# Designing a nanobody against an antitoxin SocA-like Panacea domain-containing protein

Target: MPELQPAYPAEKVANRLLDLAARDGRLLTHMQLQKLVYFAHGLSLGLHGRRLIANNFHAWPHGPVAPQLYTRLEGYGAAPIDRPLPDPLPDVLLDEDAAEVIERTYAAYGHMDGWELRAISHLPGSPWATVDEQEKFGPIPDALTERYYREQLRVANTLPHMD

Starting nanobody, numbered sequentially along the chain: QVQLVESGGGLVQPGGSLRLSCAASRSILSLFGVGWYRQAPGKERESVASHVNRRVELYADSVKGRFTISRDNAKNTVYLQMNSLKPEDTAVYYCTTSDLRRFEASWGQGTQVTVSS

Computed backbone of the complex, before any changes:
Amino acid sequence: MPELQPAYPAEKVANRLLDLAARDGRLLTHMQLQKLVYFAHGLSLGLHGRRLIANNFHAWPHGPVAPQLYTRLEGYGAAPIDRPLPDPLPDVLLDEDAAEVIERTYAAYGHMDGWELRAISHLPGSPWATVDEQEKFGPIPDALTERYYREQLRVANTLPHMD
Amino acid sequence: QVQLVESGGGLVQPGGSLRLSCAASRSILSLFGVGWYRQAPGKERESVASHVNRRVELYADSVKGRFTISRDNAKNTVYLQMNSLKPEDTAVYYCTTSDLRRFEASWGQGTQVTVSS
């Protein structure tokens, strides 16, 4: 049996992203946070074949959303999130692979506003776009997300260095 | 590691124009996200203009119709044409490239734009 790899509550991953933003002197909005959490989940699937987020994502009008995380954050509306979310598993630590994935996601995407992140999630052929075409608010399967991000990583690794 | 160097900033009167350039040390293929961001003193950095995977151009509402992002992949250069400049456009302007496929980003050092009568 392969060793089990834990998936984390969305709140734990979200709090790590909020901490990274705070290090930069910034606050994130709900839309930013939902997209960053999804993109981190996608990187984990593409890079490691591993779920980062225990919650499922759905194809909502503004991109992938974890509905349980939405409930935690809906009170903010569009306002910046100024405090950590209650973590249902406070004694569980992010392992090194999870921490790396979250940090890489923040480094690449964390400077973008919610509309930039939304546009990325809506790109043609993306997991969101595929589901949205077939079922509004439908679940985004992990297998679809994994396939998309694995392909993105594969293409990146074929970029020329011969200049 | 893509290194980015901004140029073209300076002091300009309201209503004037500037063209910012951002030279990259390596290819900025269409796979990179490209953007211009600005930061005024005491404020958070904000997006000004961006290409997302070369398919989508986004502009801050405050600059729409006045600013245009472009790039020349053969020259590895990103441009920001700024017209009808206003004092509220005063900031340090940064270019960035994001490799959306590698989950990486690079930032320039910034170039100062000052719009003052």

All structures and binding changes here are computed predictions, not measurements.

## CDR3 and the other binding loops

What happens if the binder takes V to K at position 52 and R to Y at position 101? The modelled interaction gets weaker than in the parent, the best design so far. There, V52 in CDR2 rests on target I120, and R101 in CDR3 lies against target Q152, V155 and A156. The variant cannot be placed reliably, though a charge beside greasy I120 is one possible cost.

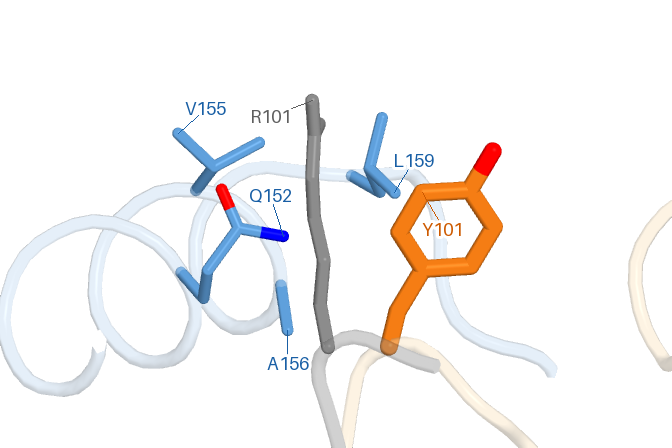
R to Y at binder position 101 near target Q152, V155 and A156, with the old side chain gray, the new one orange and the target blue. In every panel, a dashed line is a polar contact in that particular model; the text goes by what most predictions agree on, which may be fewer bonds.

How does N to Y at position 53 fare with R to K at 101 and R to E at 102? Predicted binding weakens, with no dependable pose. The parent's N53 touches target L123, while its R102 hydrogen-bonds to target R104 and A156. Lysine preserves the charge at 101, but glutamate reverses it at 102, so several causes are possible.

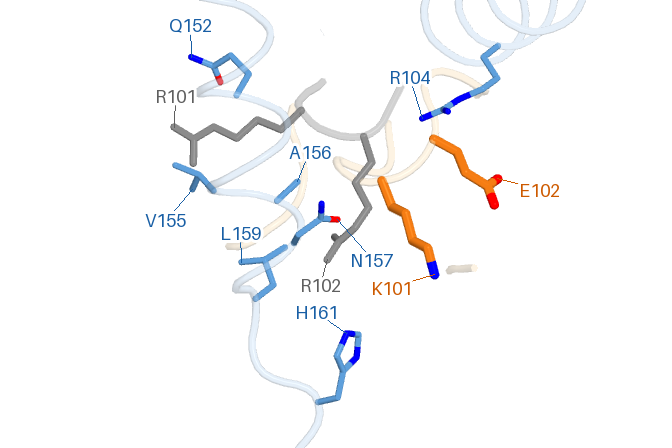
R to K at 101 and R to E at 102, overlaid on the parent's pose near target R104, Q152 and A156.

What about R to F at position 101 with R to Q at 102? Again the modelled interaction is weaker. Both arginines beside target A156 become uncharged residues, and the uncertain pose leaves their new contacts unknown.

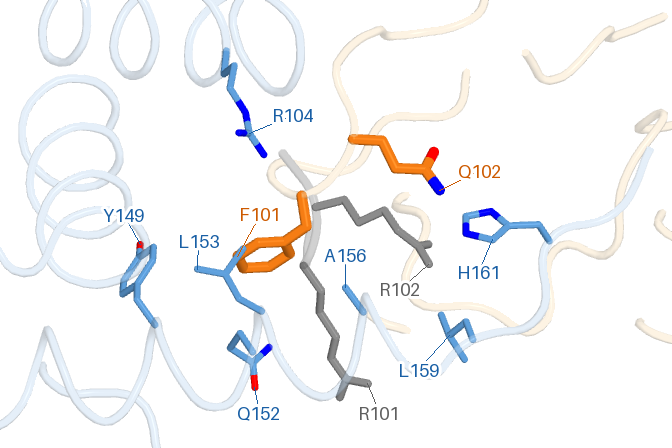
R to F at 101 and R to Q at 102, with target R104, Q152, L153 and A156.

What comes of R to G at position 26, R to T at 101 and F to V at 103? The result is a weaker modelled interaction and no trustworthy pose. Binder R26 only grazes target H161, but F103 nestles among target F39, L43, R104, T105, Y109 and Y149. Every variant so far replaces R101, which suggests that it matters, although it never changes alone.

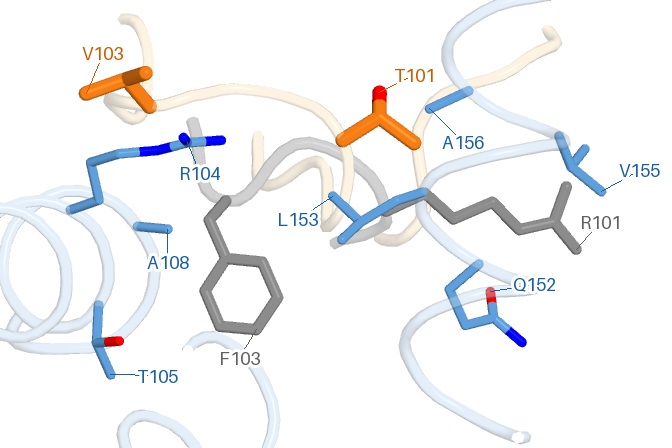
F to V at 103 and R to T at 101, overlaid on the parent's pose near target R104, T105 and A156.

How does the binder respond to F to Y at position 32 and F to G at 103? The modelled interaction gets much stronger, and this variant becomes the parent. In CDR1, F32 had no stable contact, whereas Y32 lies against target Y109 and I120. G103 gives up the phenylalanine's packing and merely brushes target R104, A107 and A108.

The pose also shifts. Binder S47 gains a backbone hydrogen bond to target D113 and contact with W115, and binder N53 bonds to target Q152. Removing a bulky ring may let the binder settle differently, but the two swaps share the credit.

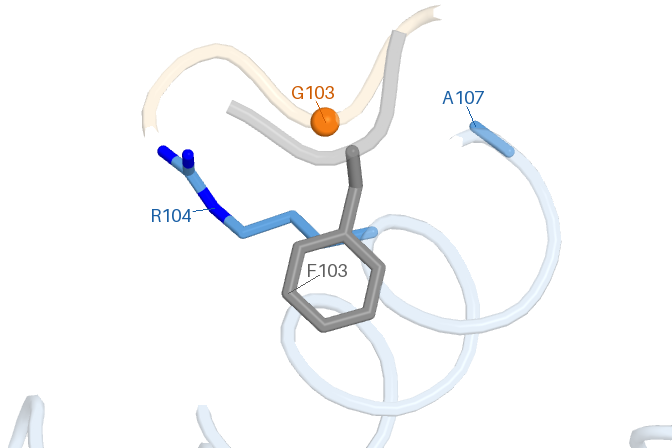
F to G at 103 beside target R104 and A107, with the earlier binder overlaid on the variant's pose.

## CDR1 and the far end of CDR3

What follows from L to V at position 29 with A to Y at 105? The modelled interaction weakens. V29 skims target P160, where leucine had no lasting contact. A105 made a backbone-to-backbone hydrogen bond with target A107; Y105 instead bonds to target D24 and leans on Y106 and A107. Binder Y37, in the framework, loses its bond to target E116, so the new contacts may come at the expense of more useful ones.

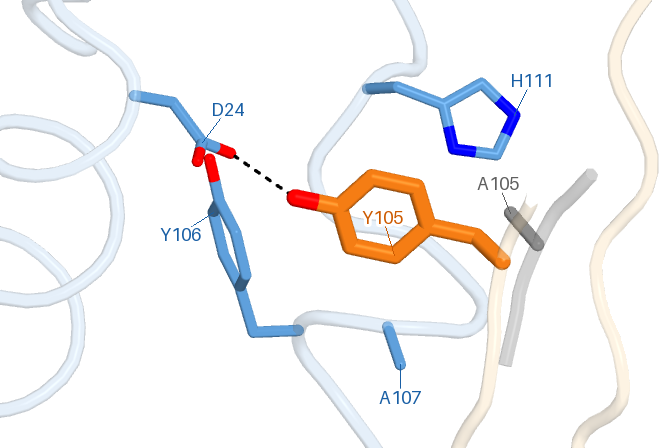
A to Y at 105, with target D24, Y106, A107 and H111.

And if A to Y at position 105 comes with G to R at 33? This pairing strengthens the modelled interaction, and both swaps carry forward. Glycine had no steady contact, but R33 forms a salt bridge with acidic target E116. Y105 now preserves the backbone bond to target A107 and lays its ring against H111 and M112. Binder Y37 also gains a bond to the backbone of target D113. The same tyrosine thus sits differently with different partners, and the salt bridge plausibly helps.

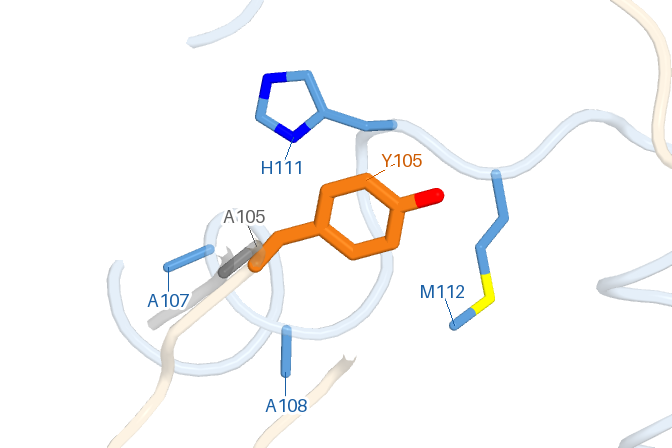
A to Y at 105, with target A107, A108, H111 and M112.

## Around CDR1 and CDR2

What do S to G at position 30 and V to P at 56 do? The modelled interaction is essentially unchanged, so the parent stays. Either residue at 30 only grazes target A156. Position 56 moves from target L123 to P124, apparently trading one nonpolar contact for another.

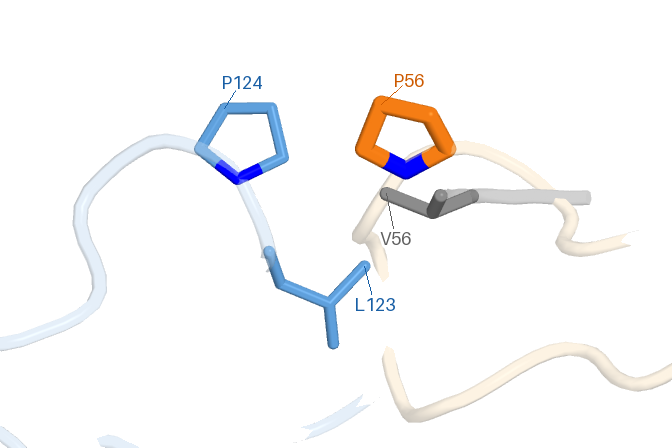
V to P at 56, beside target L123 and P124.

What is the effect of S to T at positions 30 and 50, plus S to L at 98? The modelled interaction becomes far weaker, with no reliable pose. In the parent, S30 hardly reaches the target, but S50 hydrogen-bonds to target E116 and S98 to the backbone of target A108. Leucine has no hydroxyl, and threonine's extra methyl could crowd a close contact, though neither explanation is tested separately.

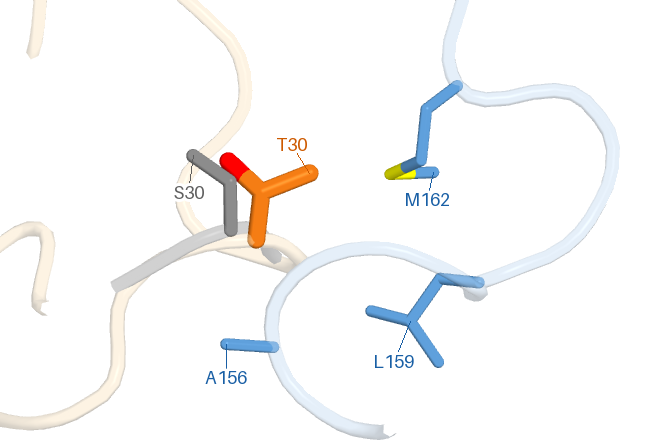
S to T at 30, near target A156, L159 and M162.

Where do N to G at position 53 and E to S at 104 lead? They give a weaker modelled interaction. G53 lacks the amide that bonded to target Q152 and makes no steady contact. Position 104 remains marginal, brushing target A107. The missing amide is a likely cost, alongside binder Y37's lost hold on target D113.

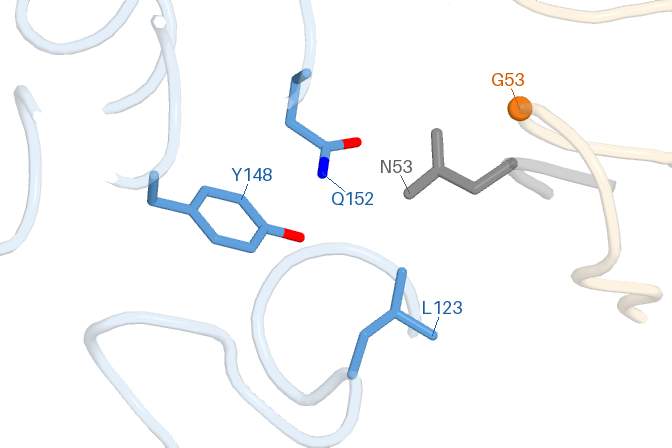
N to G at 53, with target L123, Y148 and Q152.

Does L to I at both positions 29 and 31 make a difference? It weakens the modelled interaction. L29 rested on target L159, which I29 only skims, and position 31 has no stable contact either way. Binder Y37 trades its bonds to target D113 and E116 for one to H111. The local contacts do not explain that rearrangement.

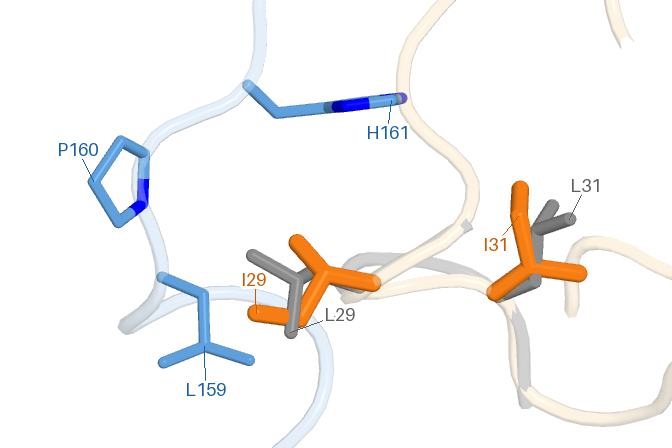
L to I at 29 and 31, near target L159, P160 and H161.

What happens with L to I at position 29, Y to D at 32 and S to G at 50? The modelled interaction weakens sharply. I29 again loosens contact with target L159, D32 loses the ring that lay on target Y109, and G50 has no hydroxyl for target E116. Binder Y37 also lets go of target D113 and its bond to E116. Losing aromatic packing and hydrogen bonds together may explain the large drop.

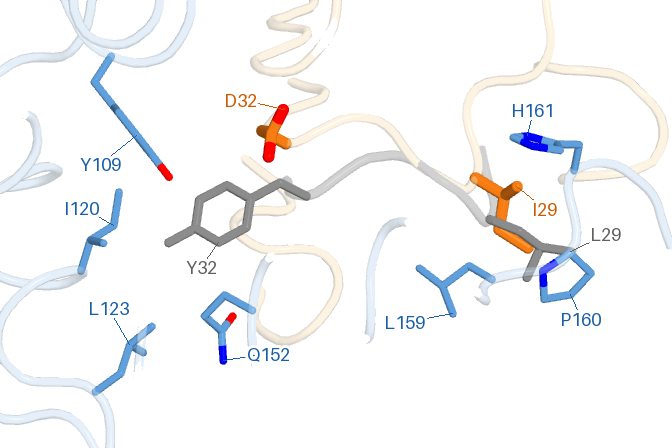
L to I at 29 and Y to D at 32, with target Y109, I120 and L159.

How about L to K at position 31 with S to A at 50? Predicted binding gets weaker. Like leucine, K31 finds no steady partner. A50 cannot make serine's bond to target E116, and binder Y37 again loses its bonds to target D113 and E116. With threonine, glycine and alanine all appearing in weaker variants, serine seems best suited to position 50.

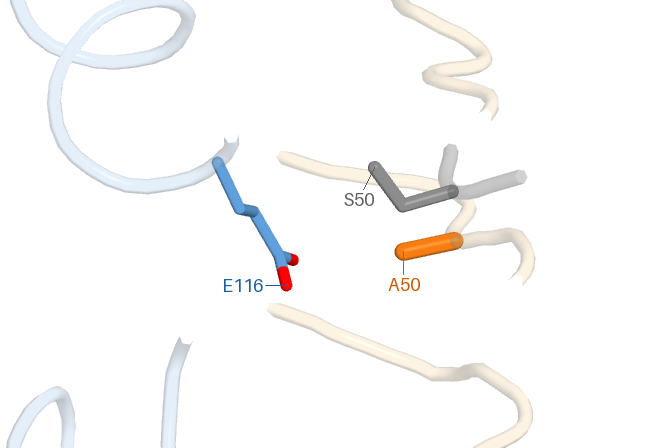
S to A at 50, beside target E116.

What results from L to V at position 29, R to S at 55 and V to P at 56? The modelled interaction grows stronger, and all three swaps enter the parent. V29 leaves target L159 and lightly touches A156 and T158. R55 had no stable contact, but S55 rests on target L123 as P56 moves to P124. Binder Y32 also gains a hydrogen bond to target Y109. V29 and P56 appeared earlier without a gain, so S55 or the combination may be responsible.

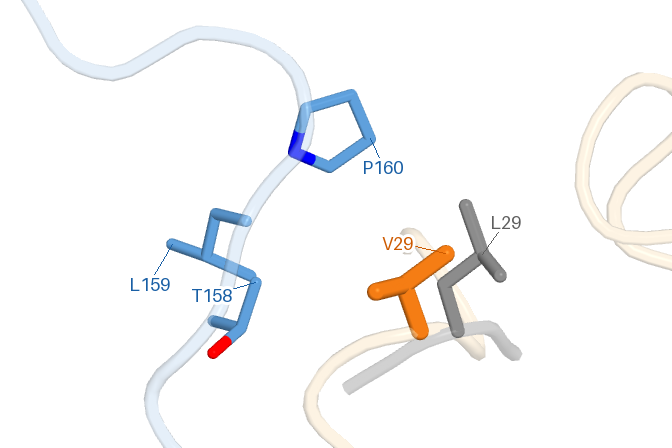
L to V at 29, near target T158, L159 and P160.

## CDR3 beside the target helix

What do G to Y at position 103 and E to H at 104 bring? The modelled interaction gets weaker, and the parent stands. Where glycine hardly touched, Y103 packs against target E100, E103 and R104 and bonds to E100's backbone. H104, like glutamate, only brushes target A107. However, binder Y37 loses target D113, and binder L100 loses target L43. The ring may gain local contacts while unseating the rest of the interface.

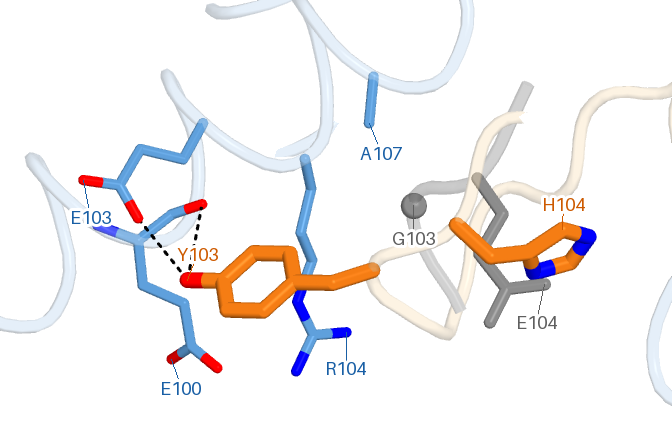
G to Y at 103 and E to H at 104, with target E100, E103, R104 and A107.

## What this target wants

The best design carries V29, Y32, R33, S55, P56, G103 and Y105. Its modelled interaction is much stronger than at the start, and its interface is predicted with confidence.

Final nanobody: QVQLVESGGGLVQPGGSLRLSCAASRSIVSLYRVGWYRQAPGKERESVASHVNRSPELYADSVKGRFTISRDNAKNTVYLQMNSLKPEDTAVYYCTTSDLRRGEYSWGQGTQVTVSS

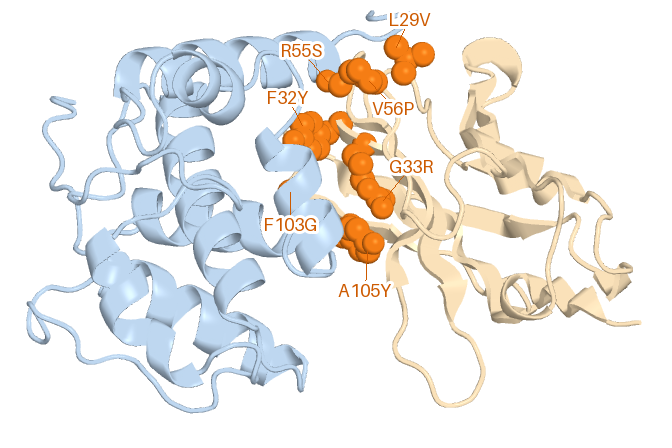
The final complex, with the target pale blue, the binder pale orange and side chains that differ from the start as orange spheres.

The predictions favor a polar cluster around target E116: a positive charge from binder R33 and hydroxyls from binder Y37, S47 and S50, with Y37 and S47 also bonding to target D113. They favor aromatic rings at binder 32, against target Y109, and at binder 105, against target H111 and M112, provided the backbone bond to target A107 survives.

Nonpolar binder V52, P56 and L58, joined by small S55, cover target I120, L123 and P124, while binder L100 meets target L43, Y109 and L153. The predictions also favor keeping the binder's N53 amide for target Q152, its S98 hydroxyl for target A108, and its R101.

Because swaps come in groups, these preferences are inferences. They argue against replacing binder S50, putting an acid at 32, restoring a bulky ring at 103, or adding contacts that pull binder Y37 away from target D113 and E116.